Mutational refinement of a nanobody against the DM10 domain of EF-hand domain-containing family member C2

The target is the DM10 domain of bovine EF-hand domain-containing family member C2: ISNTLRFFAKLITHKCADVERMFVISYFLSDDTISVFEPIERNSGYTGGMFLKRVRVKKPGQEVFKSEFSEYIKAEELYVGAKVNVNGYLFFLVNADEYTLNYMERNS

The starting nanobody, numbered sequentially rather than by an antibody scheme, is: QVQLVETGGGLVQPGGSLRLSCTASGFTIRIYNMNWVRQAPGKGLEWLSGILAGHNAGYYVDSVKGRFTISRDNAKNTLYLQMNSLQPDDTAVYFCAREMFDIERLTLYFDYWGQGTQVTVSS

Predicted complex (target, then binder):
Amino acid sequence: ISNTLRFFAKLITHKCADVERMFVISYFLSDDTISVFEPIERNSGYTGGMFLKRVRVKKPGQEVFKSEFSEYIKAEELYVGAKVNVNGYLFFLVNADEYTLNYMERNS
Amino acid sequence: QVQLVETGGGLVQPGGSLRLSCTASGFTIRIYNMNWVRQAPGKGLEWLSGILAGHNAGYYVDSVKGRFTISRDNAKNTLYLQMNSLQPDDTAVYFCAREMFDIERLTLYFDYWGQGTQVTVSS
Repeated sequence: ISNTLRFFAKLITHKCADVERMFVISYFLSDDTISVFEPIERNSGYTGGMFLKRVRVKKPGQEVFKSEFSEYIKAEELYVGAKVNVNGYLFFLVNADEYTLNYMERNS
Repeated sequence: QVQLVETGGGLVQPGGSLRLSCTASGFTIRIYNMNWVRQAPGKGLEWLSGILAGHNAGYYVDSVKGRFTISRDNAKNTLYLQMNSLQPDDTAVYFCAREMFDIERLTLYFDYWGQGTQVTVSS
């Protein structure tokens, strides 16, 4: 049913306030777009919600190029254990849902 | 068909060492987070150690830090637990388990387990 890869992610950061933050990164296989959602954590002081609305995300170093000439993050760069730079934020992909793990197995 | 098979258990004297092996079939061990769990006689399950996909560094419960080392050989599709300085209270059945994640609940669970290997530490 799902054509979406979903990863549980943590920020790689030296800021103590951000170390405990949790994120869900979704990669939409239909159009190679990414969204980043921060689930609401009770008593954390963070509101949660959409950290990044669904968009194609340029690879690091492509910010100076026009969209039609830029390189974008693709599915092959996303796997459990990967470090992924999304708009300057470095995420560590800690886990993935069952659909995503099955996709990785089929495409390995 | 996914299968995990533990080997390497046995009887050892206090202070001894054992290396447990967990051979995976039906899936690629490098892709998944993998864990060791034990169950002492008459007790519940106790998580011991885990290793993240694609990484060499392990995580440990405090009681085994410095004594146990988790590792993985991706070419052999095998997970290891090196156990040093074994004590009588390490006596248990040891299981390897494949980690899964319920992204809706943000919770971990283990979907496949080995049959376990018995470790007995006694004089």

All structures here are modeled, and every effect on binding is a prediction drawn from them rather than a measurement.

The first round tests I29L+L52I+G54N. In CDR2, Leu52 rests on target Phe92, while Gly54, like Ile29 in CDR1, has no lasting contact. The combination is predicted to strengthen binding and is carried forward. Ile52 keeps the Phe92 contact and Leu29 stays clear of the target, but Asn54 now lies against target Tyr79 and hydrogen-bonds to the backbone of Val80. A polar side chain reaching this loop is the likeliest source of the gain, although it is not tested alone.

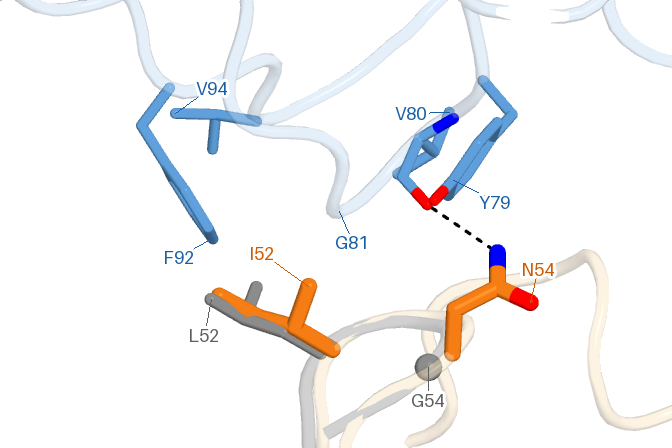
L52I and G54N near target Tyr79, Val80 and Phe92, with old side chains gray, new ones orange and target residues blue. In every panel, a dashed line is a polar contact in that particular model; some don't hold up in repeat predictions, and the text doesn't count them.

Round two makes M100K+I103R+Y109H in CDR3. Met100 touches target Glu98 and Leu101, Ile103 sits among target Arg6, Phe7, Val24 and Asp97, and Tyr109 grazes Glu98. The variant comes out far behind in the prediction. Lys100 and Arg103 form salt bridges with Glu98 and Asp97 respectively, but their other packing is lost, and His109 makes no stable contact. The ion pairs probably cannot repay the lost nonpolar contact, especially with Arg103 close to the positive Arg6.

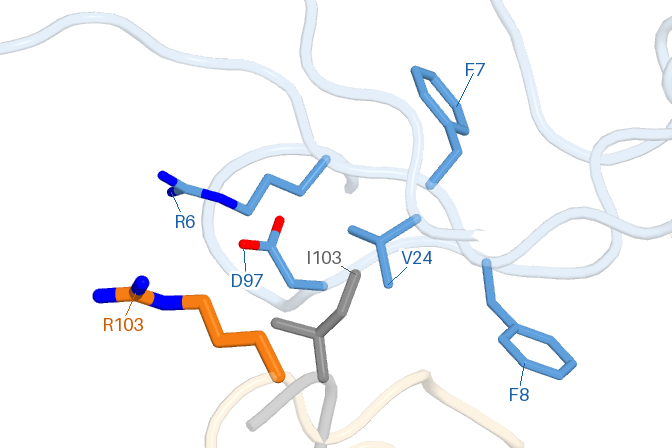
I103R among target Arg6, Phe7, Val24 and Asp97.

Round three tries I31L+H55V+I103V. Ile31 in CDR1 contacts target Met104 and Glu105, His55 in CDR2 touches target Phe92 and hydrogen-bonds to the Gly81 backbone, and Ile103 occupies the site beside target Arg6. Binding is predicted to weaken. Leu31 retains only Glu105, Val55 scarcely reaches Gly81, and Val103 keeps Arg6 and Val24 but loses Phe7 and Asp97. Thinner packing across the three loops may be responsible.

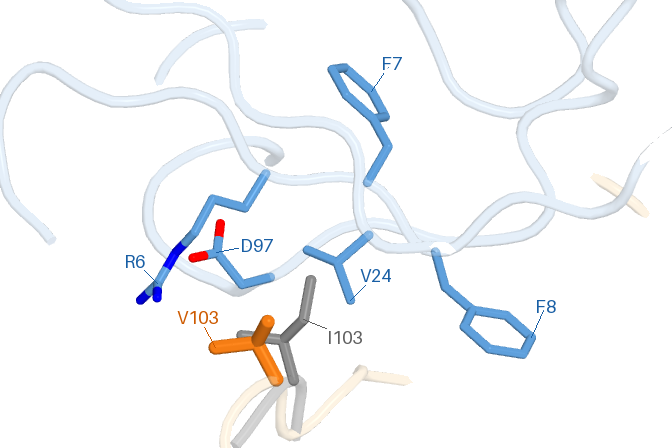
I103V beside target Arg6, Phe7, Val24 and Asp97.

In round four, M100Y+F101Y+L106F alters CDR3, where Met100 meets target Glu98 and Leu101, Phe101 meets target Phe8 and Asn95, and Leu106 meets target Phe8 and Pro39. The prediction puts this design far behind. Tyr101 keeps its partners and adds a backbone hydrogen bond to target Ala96, yet Tyr100 loses target Leu101 and Phe106 loses Phe8. The larger aromatic groups seem to fit this surface poorly together.

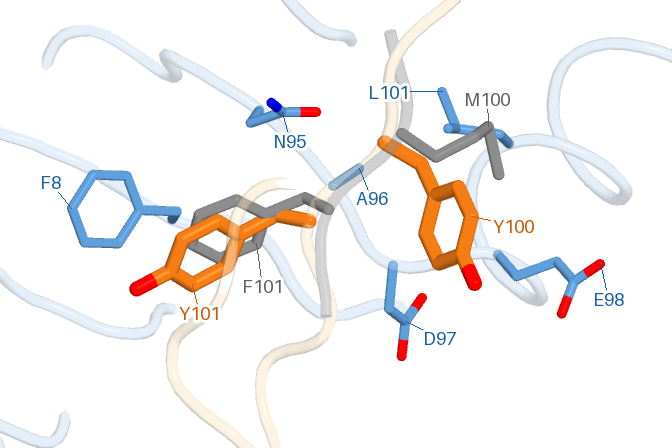
F101Y and M100Y with target Phe8, Asn95, Glu98 and Leu101.

Round five combines I31L+H55V+E104R. Ile31 lies on the target helix at Met104 and Glu105, His55 on target Gly81 and Phe92, and Glu104 of CDR3 forms a salt bridge with target Arg6. Predicted binding is essentially unchanged, so the first-round design stays. Leu31 holds both helix contacts, Val55 touches Gly81, and Arg104 finds no regular partner. The salt bridge therefore appears dispensable.

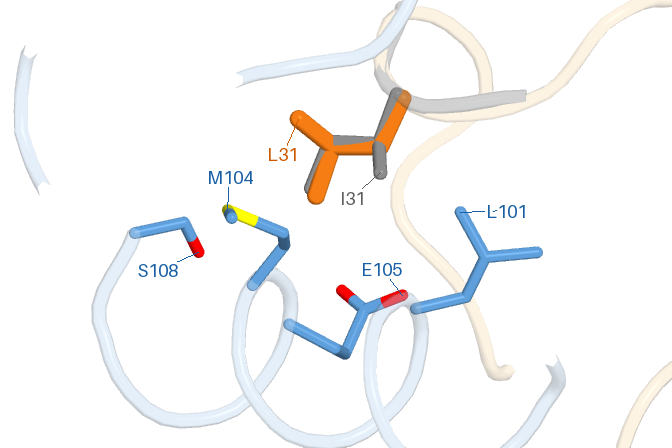
I31L against target Met104 and Glu105.

Round six introduces I31M+A53M+F101N. Ile31 contacts the target helix, Ala53 in CDR2 touches target Val80, and Phe101 lies against target Phe8 and Asn95. These mutations are predicted to weaken binding greatly. The nanobody cannot be placed reliably, so no contacts explain the result. Removing an aromatic ring from the interface is one plausible cause.

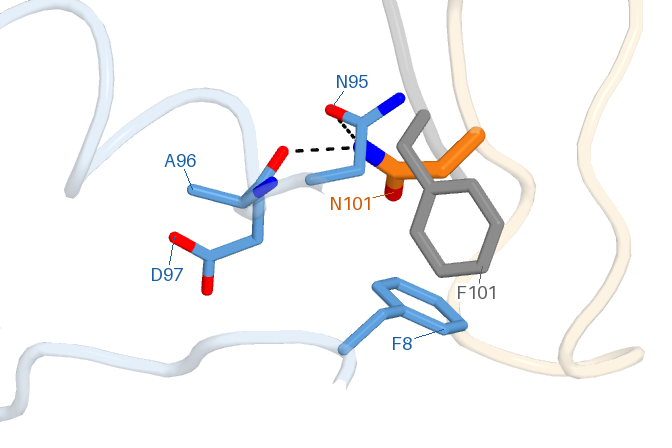
The site of F101N, with target Phe8, Asn95, Ala96 and Asp97.

Round seven applies N54F+E99L+M100R. Asn54 holds target Tyr79 and Val80, Glu99 in CDR3 hydrogen-bonds to target Asn95, and Met100 covers target Glu98 and Leu101. The design falls far behind in the prediction. The nanobody shifts: Phe54 moves to target Met104, Leu99 bonds to Asn95 through its backbone, and Arg100 pairs with Glu98. CDR1 loses hydrogen bonds to target Glu105, suggesting that the new contacts come at the expense of the original fit.

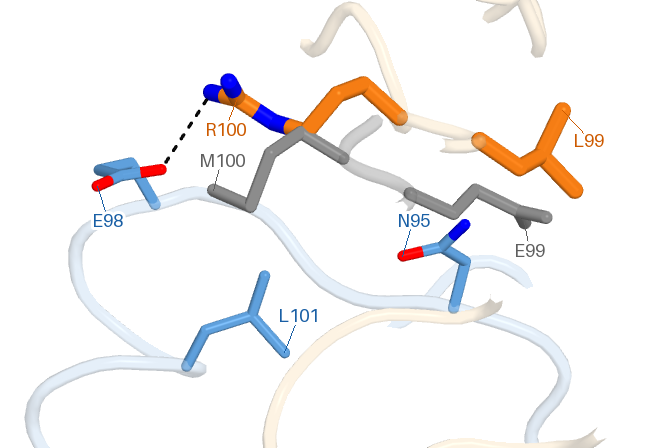
M100R and E99L near target Asn95, Glu98 and Leu101.

Round eight tests T28N+Y32R+F101W. Thr28 and Tyr32 of CDR1 both hydrogen-bond to target Glu105, Tyr32 also touches target Leu101, and Phe101 rests on target Phe8 and Asn95. Much weaker binding is predicted. Trp101 reaches additional target residues, Phe7, Val24 and Ala96, but Asn28 only brushes Glu105 and Arg32 keeps just Leu101. The loosened hold on the helix may outweigh anything the larger ring offers.

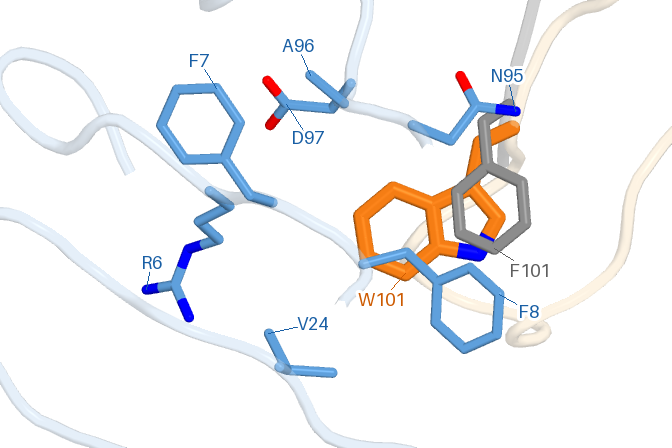
F101W among target Phe7, Phe8, Val24, Asn95 and Ala96.

In round nine, T28W+I31Y+E99H+F101T replaces Thr28 and Ile31, which both contact target Glu105, and Glu99 and Phe101, which both contact target Asn95. It comes out far behind in the prediction. Trp28 lies on Glu105, Tyr31 extends to target Ser108, and Thr101 hydrogen-bonds to Asn95, which His99 hardly reaches. Binder Ile103 also loses target Phe7 and Val24, so poorer CDR3 packing is a possible cause.

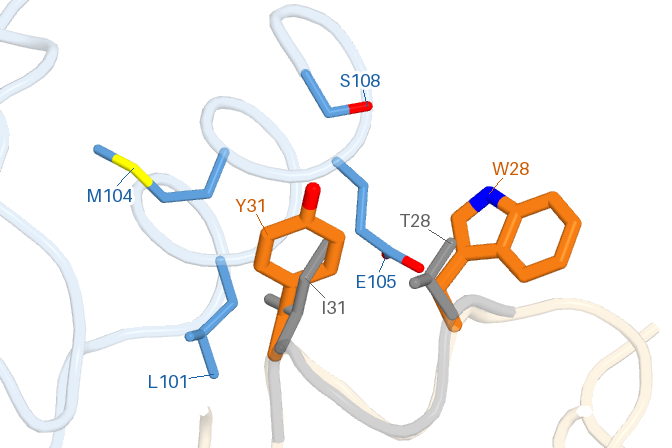
I31Y and T28W beside target Met104, Glu105 and Ser108.

Round ten makes N33S+H55V+E104D. Asn33 in CDR1 and His55 hydrogen-bond to the target backbone at Val94 and Gly81 respectively, and Glu104 pairs with target Arg6. The set is predicted to weaken binding. Asp104 preserves the salt bridge and Val55 still touches Gly81, but both hydrogen bonds disappear. Because H55V is tolerated in round five, suspicion falls on Ser33, which may be too short to bond to the target strand.

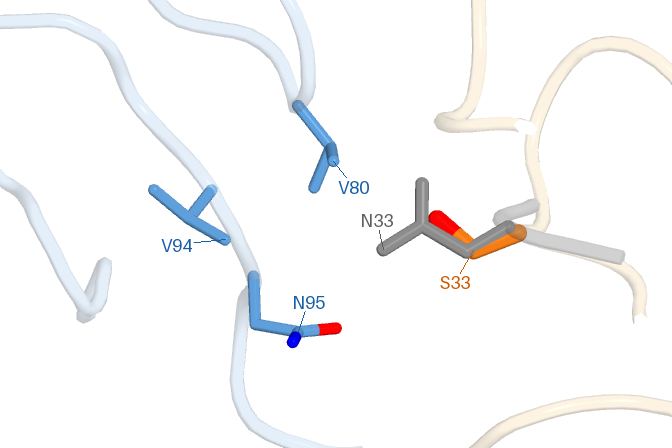
N33S near target Val80, Val94 and Asn95.

Round eleven tries F27R+I31W+E104W+L106V. Phe27 in CDR1 grazes target Glu105, Ile31 sits on the same helix, Glu104 pairs with target Arg6, and Leu106 touches target Phe8 and Pro39. The prediction places the variant behind. Arg27 bonds to target Asn102, Trp31 adds target Ser108 and Val106 adds target Val24, while Trp104 has no settled contact. Binder Thr28 and Tyr32, however, lose their hydrogen bonds to Glu105, which probably costs more than these additions return.

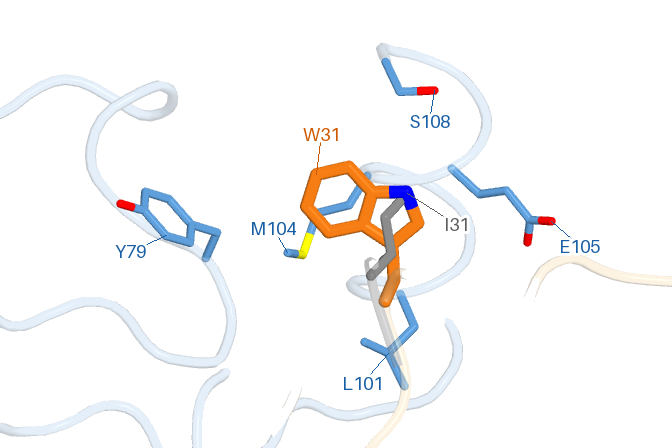
I31W with target Met104, Glu105 and Ser108.

Round twelve brings I31H+Y32S+N33L+I103W. Ile31 and Tyr32 contact the target helix, Asn33 bonds to target Val94, and Ile103 fills the site between target Arg6 and Asp97. Binding is predicted to weaken sharply. No dependable arrangement of the complex emerges, leaving the cause uncertain, though the mutations could both strip hydrogen bonds from CDR1 and crowd CDR3.

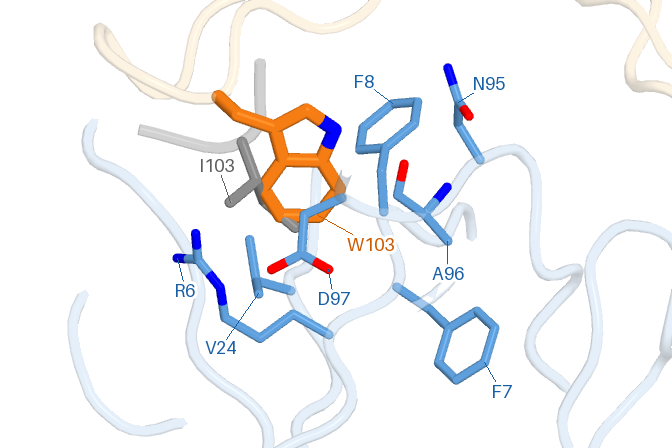
The site of I103W, with target Arg6, Phe7, Val24 and Asp97.

Round thirteen tests I31L+H55V+I103V+E104D, changing Ile31 on the target helix, His55 at target Gly81, and Ile103 and Glu104 beside target Arg6. In the prediction it draws level with the best design so far and is not adopted. Leu31 touches target Glu105, Val55 touches Gly81, and Val103 touches target Arg6 and Asp97. Only E104D separates this variant from that of round three, but Asp104 merely skims Arg6, and the contacts do not readily explain the difference.

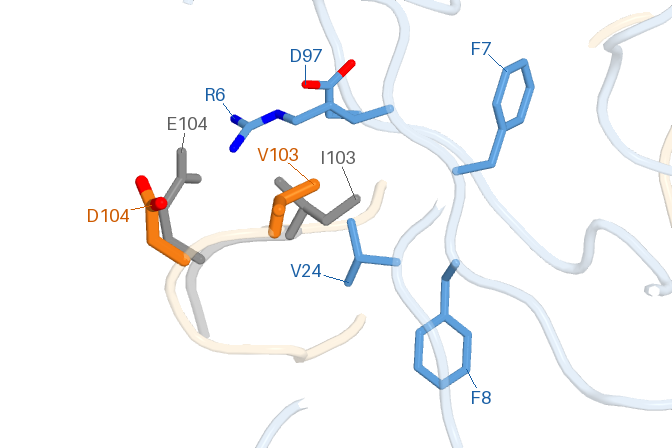
I103V and E104D near target Arg6 and Asp97.

Round fourteen combines I31L+A53G+H55V. Ile31 contacts target Met104 and Glu105, Ala53 target Val80, and His55 target Gly81 and Phe92. Predicted binding hardly moves, and the first-round design remains. Gly53 makes only glancing contact, but Leu31 keeps both helix partners and Val55 meets both Gly81 and Phe92. Such packing may make up for the missing histidine hydrogen bond.

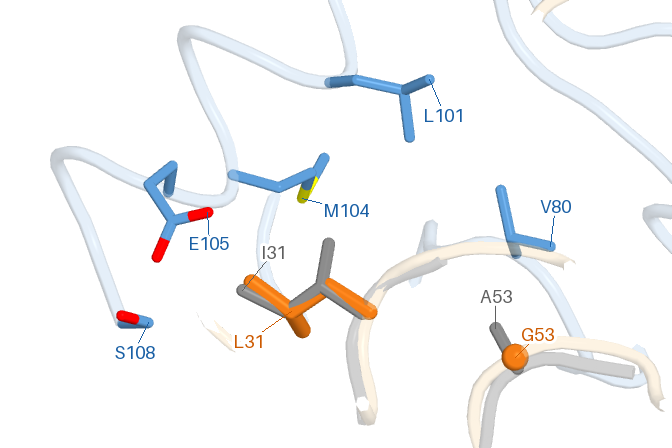
I31L and A53G with target Val80, Met104 and Glu105.

Round fifteen makes I31L+E99Q+I103V. Ile31 lies on the target helix, Glu99 bonds to target Asn95, and Ile103 touches target Arg6, Phe7, Val24 and Asp97. The variant comes out slightly ahead in the prediction and becomes the best design so far. Leu31 touches target Glu105, Gln99 keeps the Asn95 bond, and Val103 retains only Arg6, while binder Phe101 gains Phe7 and Val24. Binder Glu104 loses its salt bridge. A neutral amide may suit a target segment carrying the acidic Asp97 and Glu98, and the ring may seat better, but no mutation can be credited alone.

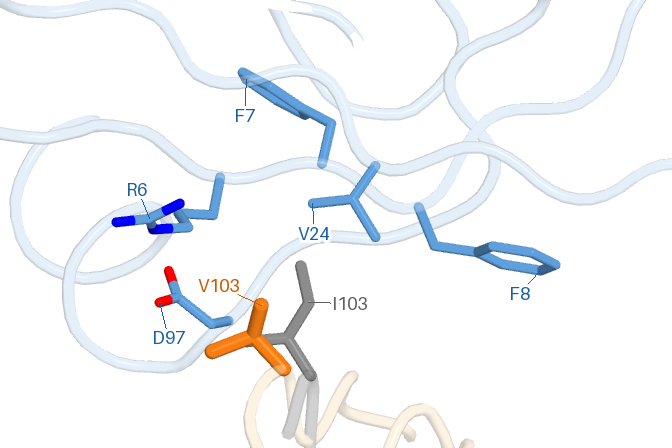
I103V with target Arg6, Phe7, Phe8 and Val24.

Round sixteen applies T28Y+L31F+Y32H+F101W to this design. Thr28, Leu31 and Tyr32 all contact target Glu105, and Phe101 lies among target Phe7, Phe8, Val24 and Asn95, with a backbone hydrogen bond to Ala96. Weaker binding is predicted. Phe31 reaches target Met104 and Ser108, His32 bonds to Glu105, and Trp101 spreads to target Arg6 and Asp97. Yet the Ala96 bond and the side-chain bond of Thr28 are lost, so the extra bulk may displace more useful interactions.

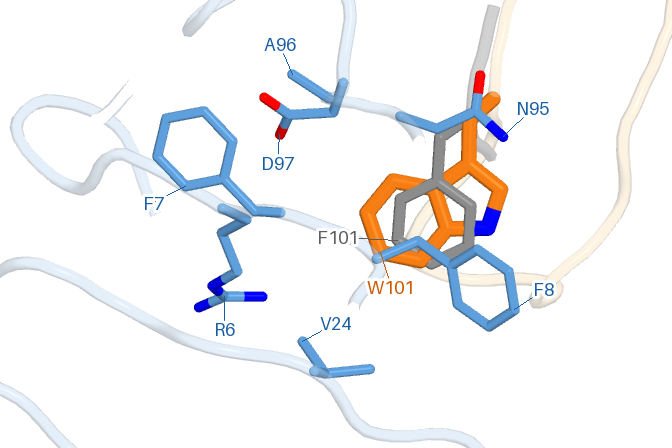
F101W surrounded by target Arg6, Phe8, Val24, Ala96 and Asp97.

Round seventeen tries A57S+Q99E+V103I. Ala57 in CDR2 has no regular contact, Gln99 bonds to target Asn95, and Val103 touches target Arg6. The prediction is about even, and the mutations are not kept. Ser57 stays off the target, Glu99 keeps the Asn95 bond, and Ile103 regains target Phe7, Val24 and Asp97 as binder Phe101 gives up the first two. The two side chains appear to share one patch, which either can cover.

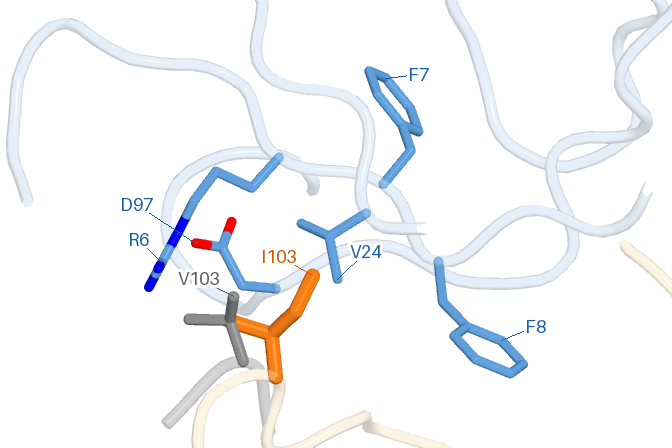
V103I among target Arg6, Phe7, Val24 and Asp97.

Round eighteen introduces A53G+H55V+N56D+M100I. Ala53 touches target Val80, His55 bonds to target Gly81, Asn56 in CDR2 has no stable partner, and Met100 rests on target Glu98 and Leu101. The set is predicted to strengthen binding slightly and is retained. Gly53 grazes Val80 and Gly81, Val55 covers target Gly81 and Phe92, Asp56 remains free, and Ile100 keeps both helix contacts. Binder Gln99 adds a backbone hydrogen bond to target Asn95. The branched side chains may fit a little more snugly, though their contributions cannot be separated from the others.

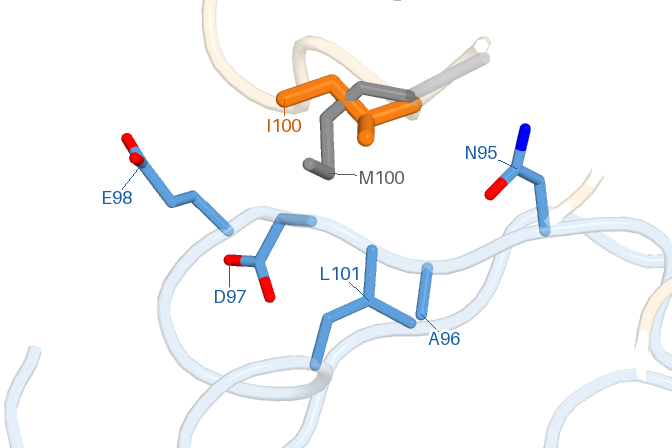
M100I beside target Asn95, Glu98 and Leu101.

The best design overall carries the mutations of rounds one, fifteen and eighteen. Its interface is modeled with confidence, and it comes out far ahead of the starting nanobody in the prediction. Its sequence is: QVQLVETGGGLVQPGGSLRLSCTASGFTLRLYNMNWVRQAPGKGLEWLSGIIGNVDAGYYVDSVKGRFTISRDNAKNTLYLQMNSLQPDDTAVYFCARQIFDVERLTLYFDYWGQGTQVTVSS

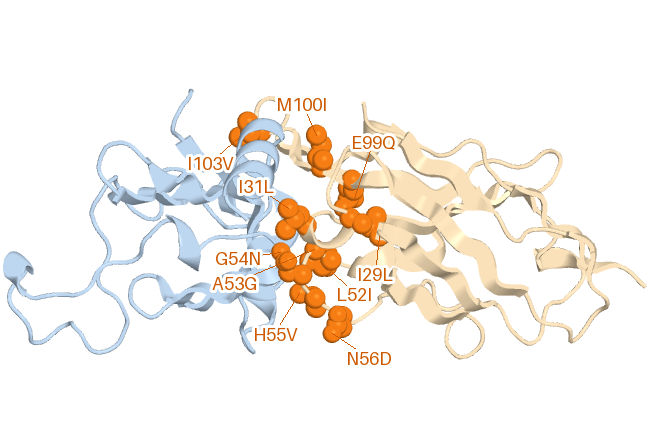
The whole final complex, with the target pale blue, the binder pale orange and side chains that differ from the start as orange spheres.

The predictions favor a CDR3 built around Phe101, whose ring lies among target Phe7, Phe8, Val24 and Asn95. Every variant replacing it falls behind, although always alongside other mutations. Around it, they favor glutamine or glutamate at binder position 99 to bond with target Asn95, isoleucine or methionine at 100 to cover target Glu98 and Leu101, and valine or isoleucine at 103 beside target Arg6.

In CDR1, the favored residues are Thr28 bonding to target Glu105, leucine or isoleucine at 31 and Tyr32 against the same helix, and Asn33 bonding to the target Val94 backbone. In CDR2, they are Asn54 at target Tyr79 and Val80, an aliphatic residue at 52 on target Phe92, and valine or histidine at 55 beside target Gly81. The salt bridge from binder Glu104 appears optional. The predictions disfavor combinations that put positive or large aromatic side chains at binder positions 100 and 103, or that exchange the CDR1 hydrogen bonds for bulk, even where this creates new contacts.